Client: The target is a Syntaxin-5 N-terminal Sly1p-binding domain-containing protein from Euteleostomi: MSCRDRTQEFLSACKSLQSRQNGIQTNKPALRAVRQRSEFTLMAKRIGKDLSNTFAKLEKLTILAKRKSLFDDKAVEIEELTYIIKQDINSLNKQIAQLQDFVRAKGSQSGRHLQTHSNTIVVSLQSKLASMSNDFKSVLEVRTENLKQQRSRREQFSRAPVSALPLAPNHLGKSQAIQGALTDKA

The starting design is a 66-residue minibinder: VSELELEIEYLAVAYSIITGSDEEGEEMLEIAYELLESDPERLQRIYDESESLEEFAEAVIRAVRQ

Predicted starting complex, target first:
């Protein structure tokens, strides 16, 4: 699992070092790409990369939230990842809004083909973020439902003669905190 | 500024967003620039004949392989 993240991080670092050395080397394709990259495409590419990184975090959260365990031994990791993803989505919303304002500031007089492509890119980014937000909401709902089922099963064991011993009274407090975070998303 | 060069840049960014892969967008861009230098008329034909971004990207990659 971490191999893929480490490989992508390593390749990104290599590309950064290569770009600095490309200012010295004679490789024309990299130099032309840097010269011709517009401010809009640099902004859009950064947002797209951040979207991909957040999707990877959401995939991890989905796996964790779908675990069915009598004891919630991953609660801290789930809570931390939930907070990070929420912050990522808020940041992405702001960045896409800034990109859209950038497109409007350039006006339609800059070129109709470029204006059309820019608008298509912004819409694509908005669509991906909306899909991500919906997936995030669904994962949090699954997590909430699983916690309710765990609480109900623990209450059943508390009434059983041998299993009536309290095992984790603190667990109920953490379940309430997760529900609060879910309602803040709206 | 060259119209086709700007179009290729924008299409590569759109491709990276749709596929979710920065590497695929950069690969398409590098191949498209190489084709622009070696056979710009072929690149223009691919651009004119393609009806979707994915069709354009596949055709560009195929053209350099053969």
């Amino acid at each position: 699992m971490s191999c893929r993240d480490r490989t992508q991080e390593f390749l990104s670092a290599c590309k950064s070092l290569q770009s600095r050395q490309n200012g010295i080397q004679t490789n024309k394709p990299a130099l032309r790409a840097v010269r011709q990259r517009s401010e809009f495409t640099l902004m859009a590419k950064r947002i797209g990369k951040d979207l991909s990184n957040t999707f990877a975090k959401l995939e991890k959260l989905t796996i964790l939230a779908k675990r069915k365990s009598l004891f919630d031994d991953k609660a801290v990791e789930i809570e931390e990842l939930t907070y990070i993803i929420k912050q990522d989505i808020n940041s992405l919303n702001k960045q896409i809004a800034q990109l859209q304002d950038f497109v409007r500031a350039k006006g339609s007089q800059s070129g109709r083909h470029l204006q059309t492509h820019s608008n298509t890119i912004v819409v694509s980014l908005q669509s991906k973020l909306a899909s991500m937000s919906n997936d995030f909401k669904s994962v949090l709902e699954v997590r909430t439902e699983n916690l309710k089922q765990q609480r109900s099963r623990r209450e059943q064991f508390s009434r059983a003669p041998v299993s009536a011993l309290p095992l984790a009274p603190n667990h109920l407090g953490k379940s309430q905190a997760i529900q609060g975070a879910l309602t803040d998303k709206a | 500024v060259s119209e086709l060069e700007l179009e290729i840049e924008y299409l590569a960014v759109a491709y990276s967003i749709i596929t979710g892969s920065d590497e695929e967008g950069e690969e398409m861009l590098e191949i498209a620039y190489e084709l622009l230098e070696s056979d710009p008329e072929r690149l223009q034909r691919i651009y004119d004949e393609s009806e979707s971004l994915e069709e354009f990207a596949e055709a560009v990659i195929r053209a350099v392989r053969q």

How does it sit?

Consultant: It has no reliable placement on the target. Every structure and binding outcome here is a computational prediction rather than an observation.

Client: Then binder Glu9 and Ile17, in helix 1, have no assignable partners. What does E9F+I17E do?

Consultant: The pair is expected to hurt. The mutant's placement is also uncertain, so contacts cannot explain why. The starting design remains the parent sequence, which only an improvement replaces.

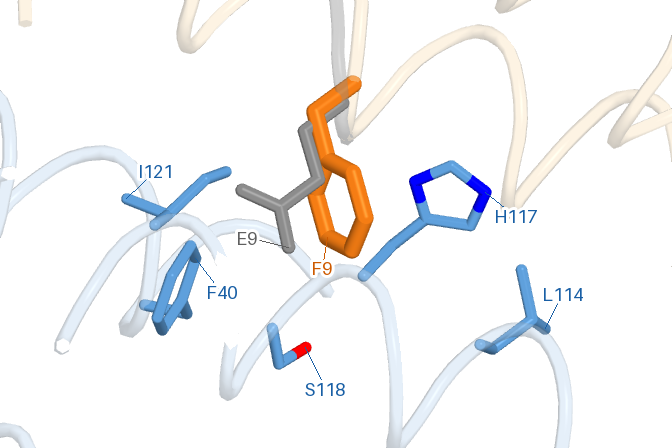
E9F, with the old side chain gray, the new one orange, and target Phe40, Leu114, His117, Ser118 and Ile121 blue. Here and below, any dashes link polar atoms that lie close in one sampled model; only those that persist from model to model count as bonds in the text.

Client: And E54M, at the equally unplaced Glu54 in binder helix 4?

Consultant: The modelled interface improves, and E54M is carried forward. The binder now has a defined position, but Met54 makes no consistent target contact, so the effect may be indirect.

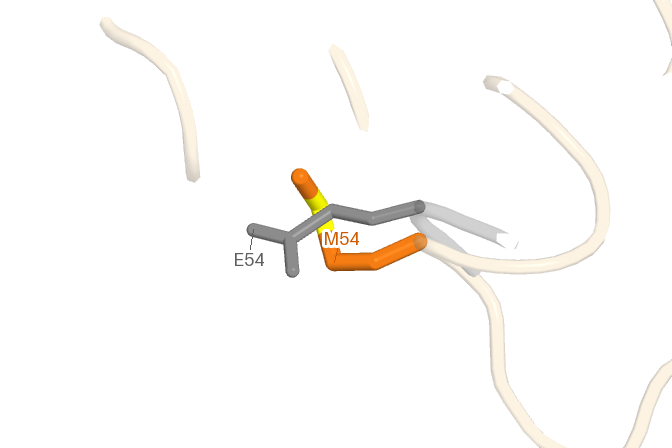
E54M, with no target residue near enough to show.

Client: Binder Glu7, in helix 1, rests against target His113 and His117. What about E7Y?

Consultant: It is predicted to be very harmful, leaving no dependable placement. The aromatic ring may be too bulky beside those histidines.

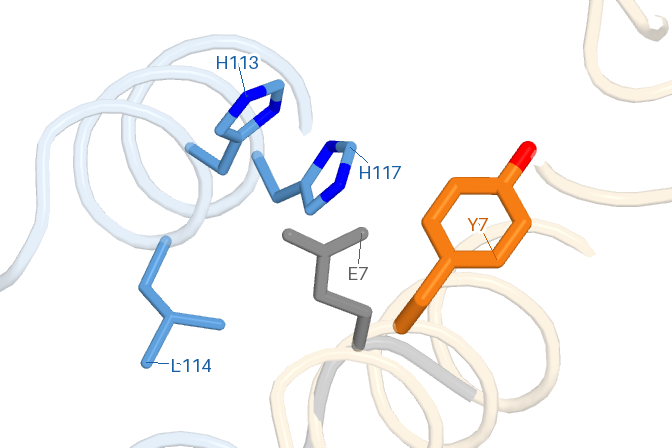
E7Y beside target His113, Leu114 and His117.

Client: Tyr33, in binder helix 2, lies against target Arg35. How does Y33M fare?

Consultant: It is expected to help and joins the parent sequence. Met33 has no lasting target contact, but the binder shifts: its Glu7 gains a hydrogen bond to target His117, and its Asp22 a salt bridge to target Lys45. Removing the ring may permit better seating.

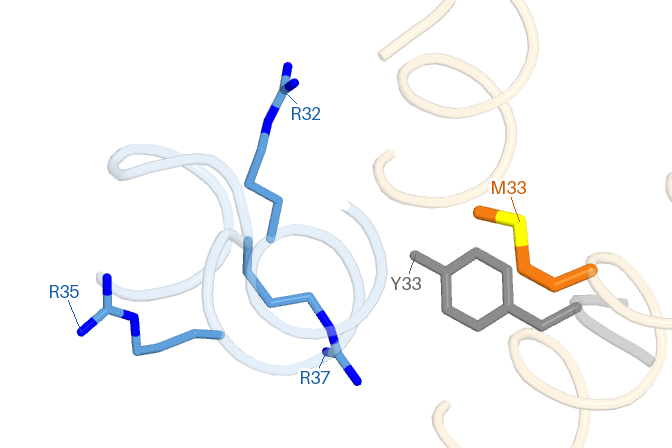
Y33M with target Arg32, Arg35 and Arg37.

Client: Binder Ile17 meets target Ser124 and Leu125, and its backbone hydrogen-bonds to Lys128. What happens with I17Y?

Consultant: The modelled interface deteriorates sharply, and the placement becomes uncertain. This spot probably suits a moderately sized aliphatic side chain better than a large ring or polar group.

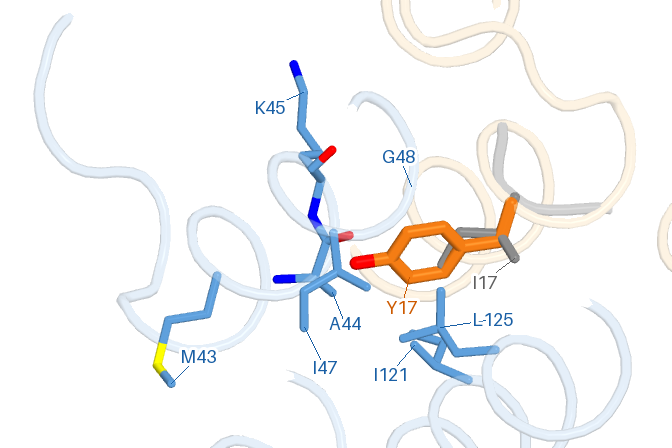
I17Y among target residues including Ala44, Gly48, Ile121 and Leu125.

Client: What about D22E, lengthening the helix 2 aspartate that pairs with target Lys45?

Consultant: It is predicted to be harmless but no real gain, so Asp22 stays. Binder Glu22 only grazes target Lys45 and Lys49, and binder Glu9 loses its packing against target Thr41. Retaining negative charge near the lysines may be enough.

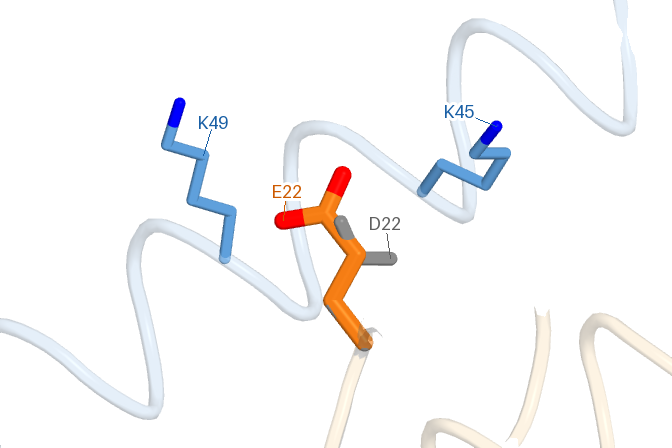
D22E with target Lys45 and Lys49.

Client: Binder Glu9 lies against target Arg37 and Thr41, hydrogen-bonding to Thr41 and the Ser38 backbone. Glu26, in binder helix 2, forms salt bridges with target Arg37 and Lys45. And E9N+E26F?

Consultant: Together they are expected to hurt badly. No reliable arrangement emerges. Removing acids from a basic patch is a plausible cause, though neither change can be blamed individually.

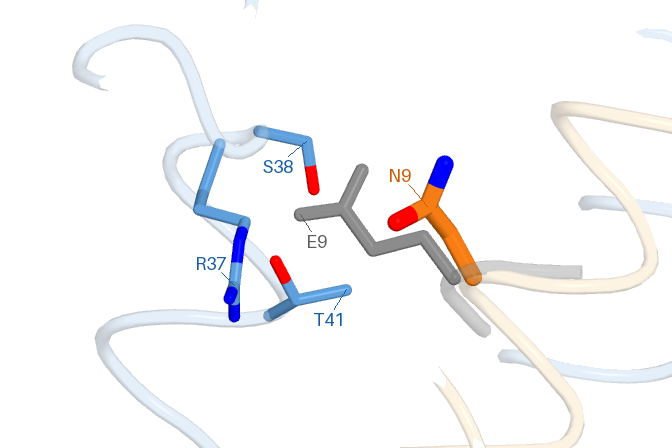
E9N with target Arg37, Ser38 and Thr41.

Client: E7S+D22E alters the binder's hydrogen-bond partner for target His117 and its salt-bridge partner for Lys45. What follows?

Consultant: Predicted binding is about the same, and the parent sequence stands. The binder sits differently, its Ser7 brushing target Leu114 and His117 and its Glu22 just reaching Lys45. The Glu7 hydrogen bond seems dispensable here.

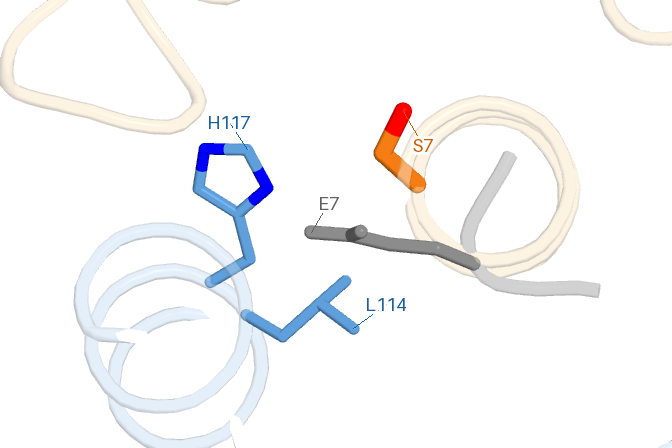
E7S beside target Leu114 and His117.

Client: And D22N, putting an amide in place of the acid paired with target Lys45?

Consultant: The modelled interface deteriorates greatly, with no settled placement. Asparagine keeps the size and loses the charge, whereas the tolerated glutamate does the reverse, so charge is probably what matters.

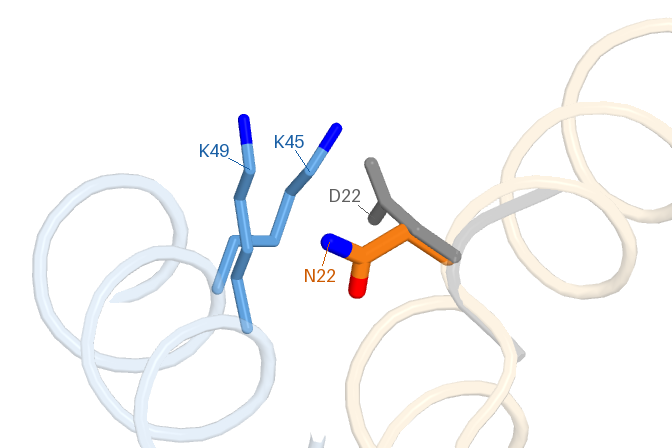
D22N with target Lys45 and Lys49.

Client: In binder helix 1, Val13 sits against target Thr41, Lys45 and Ile121, while Thr19 skims target Lys128. What does V13L+T19S do?

Consultant: This mutant is predicted to be very harmful, and its position is unresolved. Leucine may overfill the space between the target helices, but its effect cannot be separated from the serine's.

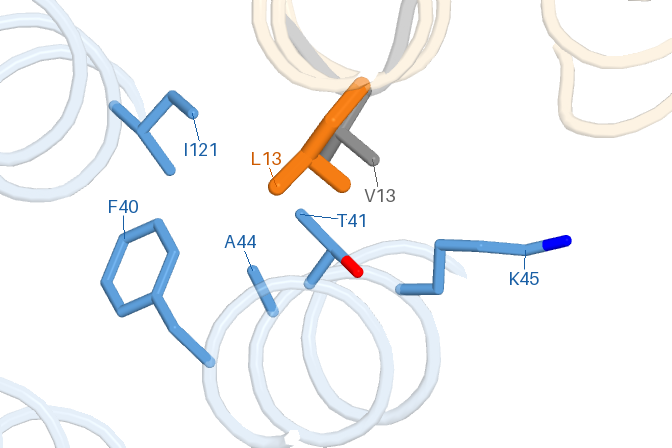
V13L among target Phe40, Thr41, Ala44, Lys45 and Ile121.

Client: Binder Glu9 engages target Arg37, Ser38 and Thr41, and Leu29 in binder helix 2 lightly touches Arg37. How about E9F+L29S?

Consultant: Expect it to hurt severely, with no trustworthy placement. Phenylalanine cannot make glutamate's side-chain hydrogen bonds, which could contribute. Every mutant replacing Glu9 so far fares worse, but each carries another change.

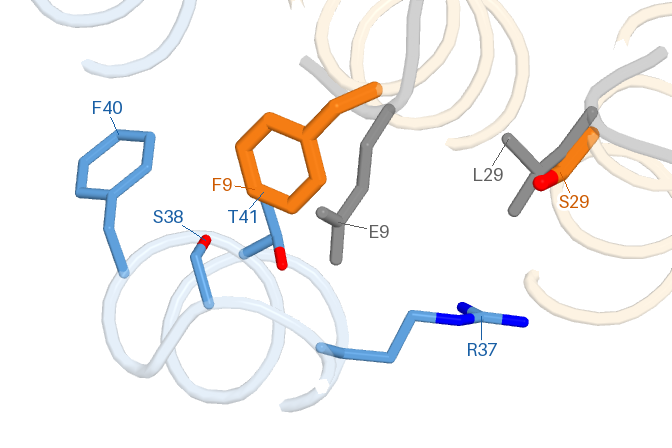
E9F+L29S with target Arg37, Ser38, Phe40 and Thr41.

Client: Tyr10, in binder helix 1, nestles among target Phe40, Thr41, Leu114, His117 and Ser118. What about Y10L?

Consultant: The modelled interface deteriorates steeply, and the binder loses its defined position. Leucine, although hydrophobic, probably lacks the reach and flat surface to span both target helices.

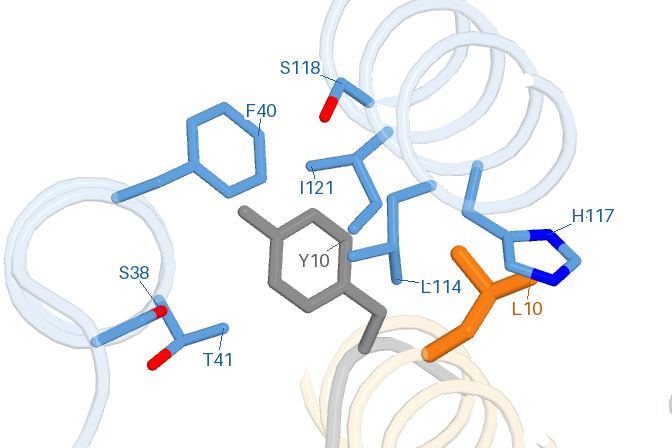
Y10L among target residues including Phe40, Thr41, Leu114 and His117.

Client: Binder Ala14, in helix 1, contacts target Ile121, while binder Glu30, in helix 2, has no regular partner. And A14G+E30D?

Consultant: The modelled interface improves greatly, and both changes enter the parent sequence. Gly14 only grazes Ile121, while Asp30 forms a salt bridge with target Arg35. Binder Leu29 now also rests on Arg35, and binder Glu9 gains a hydrogen bond to target Ser38. The shorter acid may position its charge better, or glycine may ease the fit; neither is tested alone.

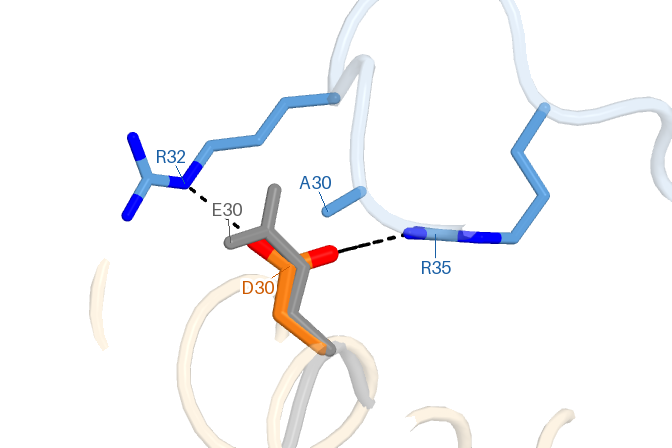
E30D with target Ala30, Arg32 and Arg35.

Client: Glu24, in binder helix 2, makes no sustained target contact. What does E24L do?

Consultant: It is predicted to be harmful. Leu24 does not engage the target either, so the contacts leave this unexplained.

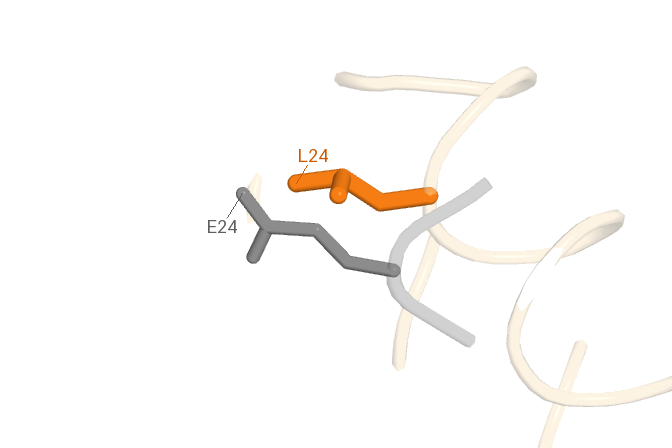
E24L, with no target residue close enough to appear.

Client: Phe56, in binder helix 4, also lacks a stable target partner. What about F56Y?

Consultant: That change is expected to hurt a great deal. The binder shifts, bringing its Tyr56 and Tyr47 against target His117 and its Tyr10 against Thr41. However, binder Glu3 and Leu11 lose their packing on target Leu114 and His117 respectively, and Glu9 loses its added bond to Ser38. The extra hydroxyl may force a less favorable seating.

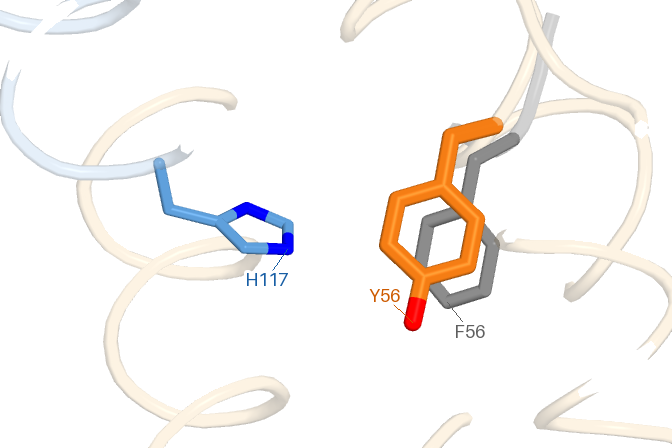
F56Y with target His117.

Client: Which design comes out best overall?

Consultant: The one carrying A14G+E30D+Y33M+E54M, with a confidently modelled interface and far better predicted binding than the start: VSELELEIEYLAVGYSIITGSDEEGEEMLDIAMELLESDPERLQRIYDESESLMEFAEAVIRAVRQ

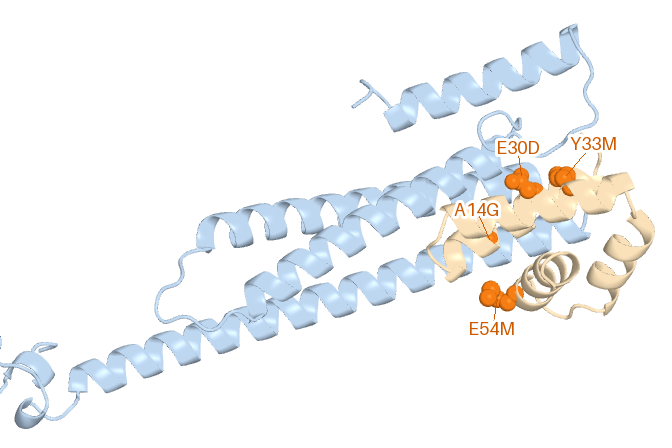
The final complex, with the target pale blue, the binder pale orange, and side chains that differ from the start as orange spheres.

Client: So what does this target want from a binder?

Consultant: The predictions favor a closely fitting helix 1. It presents aromatic Tyr10 to target Phe40, Leu114, His117 and Ser118, compact Val13 to Ala44 and Lys45, and aliphatic Ile17 to Ser124 and Leu125. Binder position 14 stays small, and the backbone at 17 and 18 hydrogen-bonds to target Lys128.

They also favor acids facing the target's basic patch: Asp22 for Lys45, Glu26 for Arg37 and Lys45, and Asp30 for Arg35, with binder Glu9 hydrogen-bonding to target Ser38 and Thr41. The case for charge is clearest at position 22, since the others change only in pairs.

Methionines at binder positions 33 and 54 are favored despite lacking firm target contacts. The predictions argue against tyrosine at 7, 17 or 56, leucine at 10 or 24, and neutralizing the acids that face the target.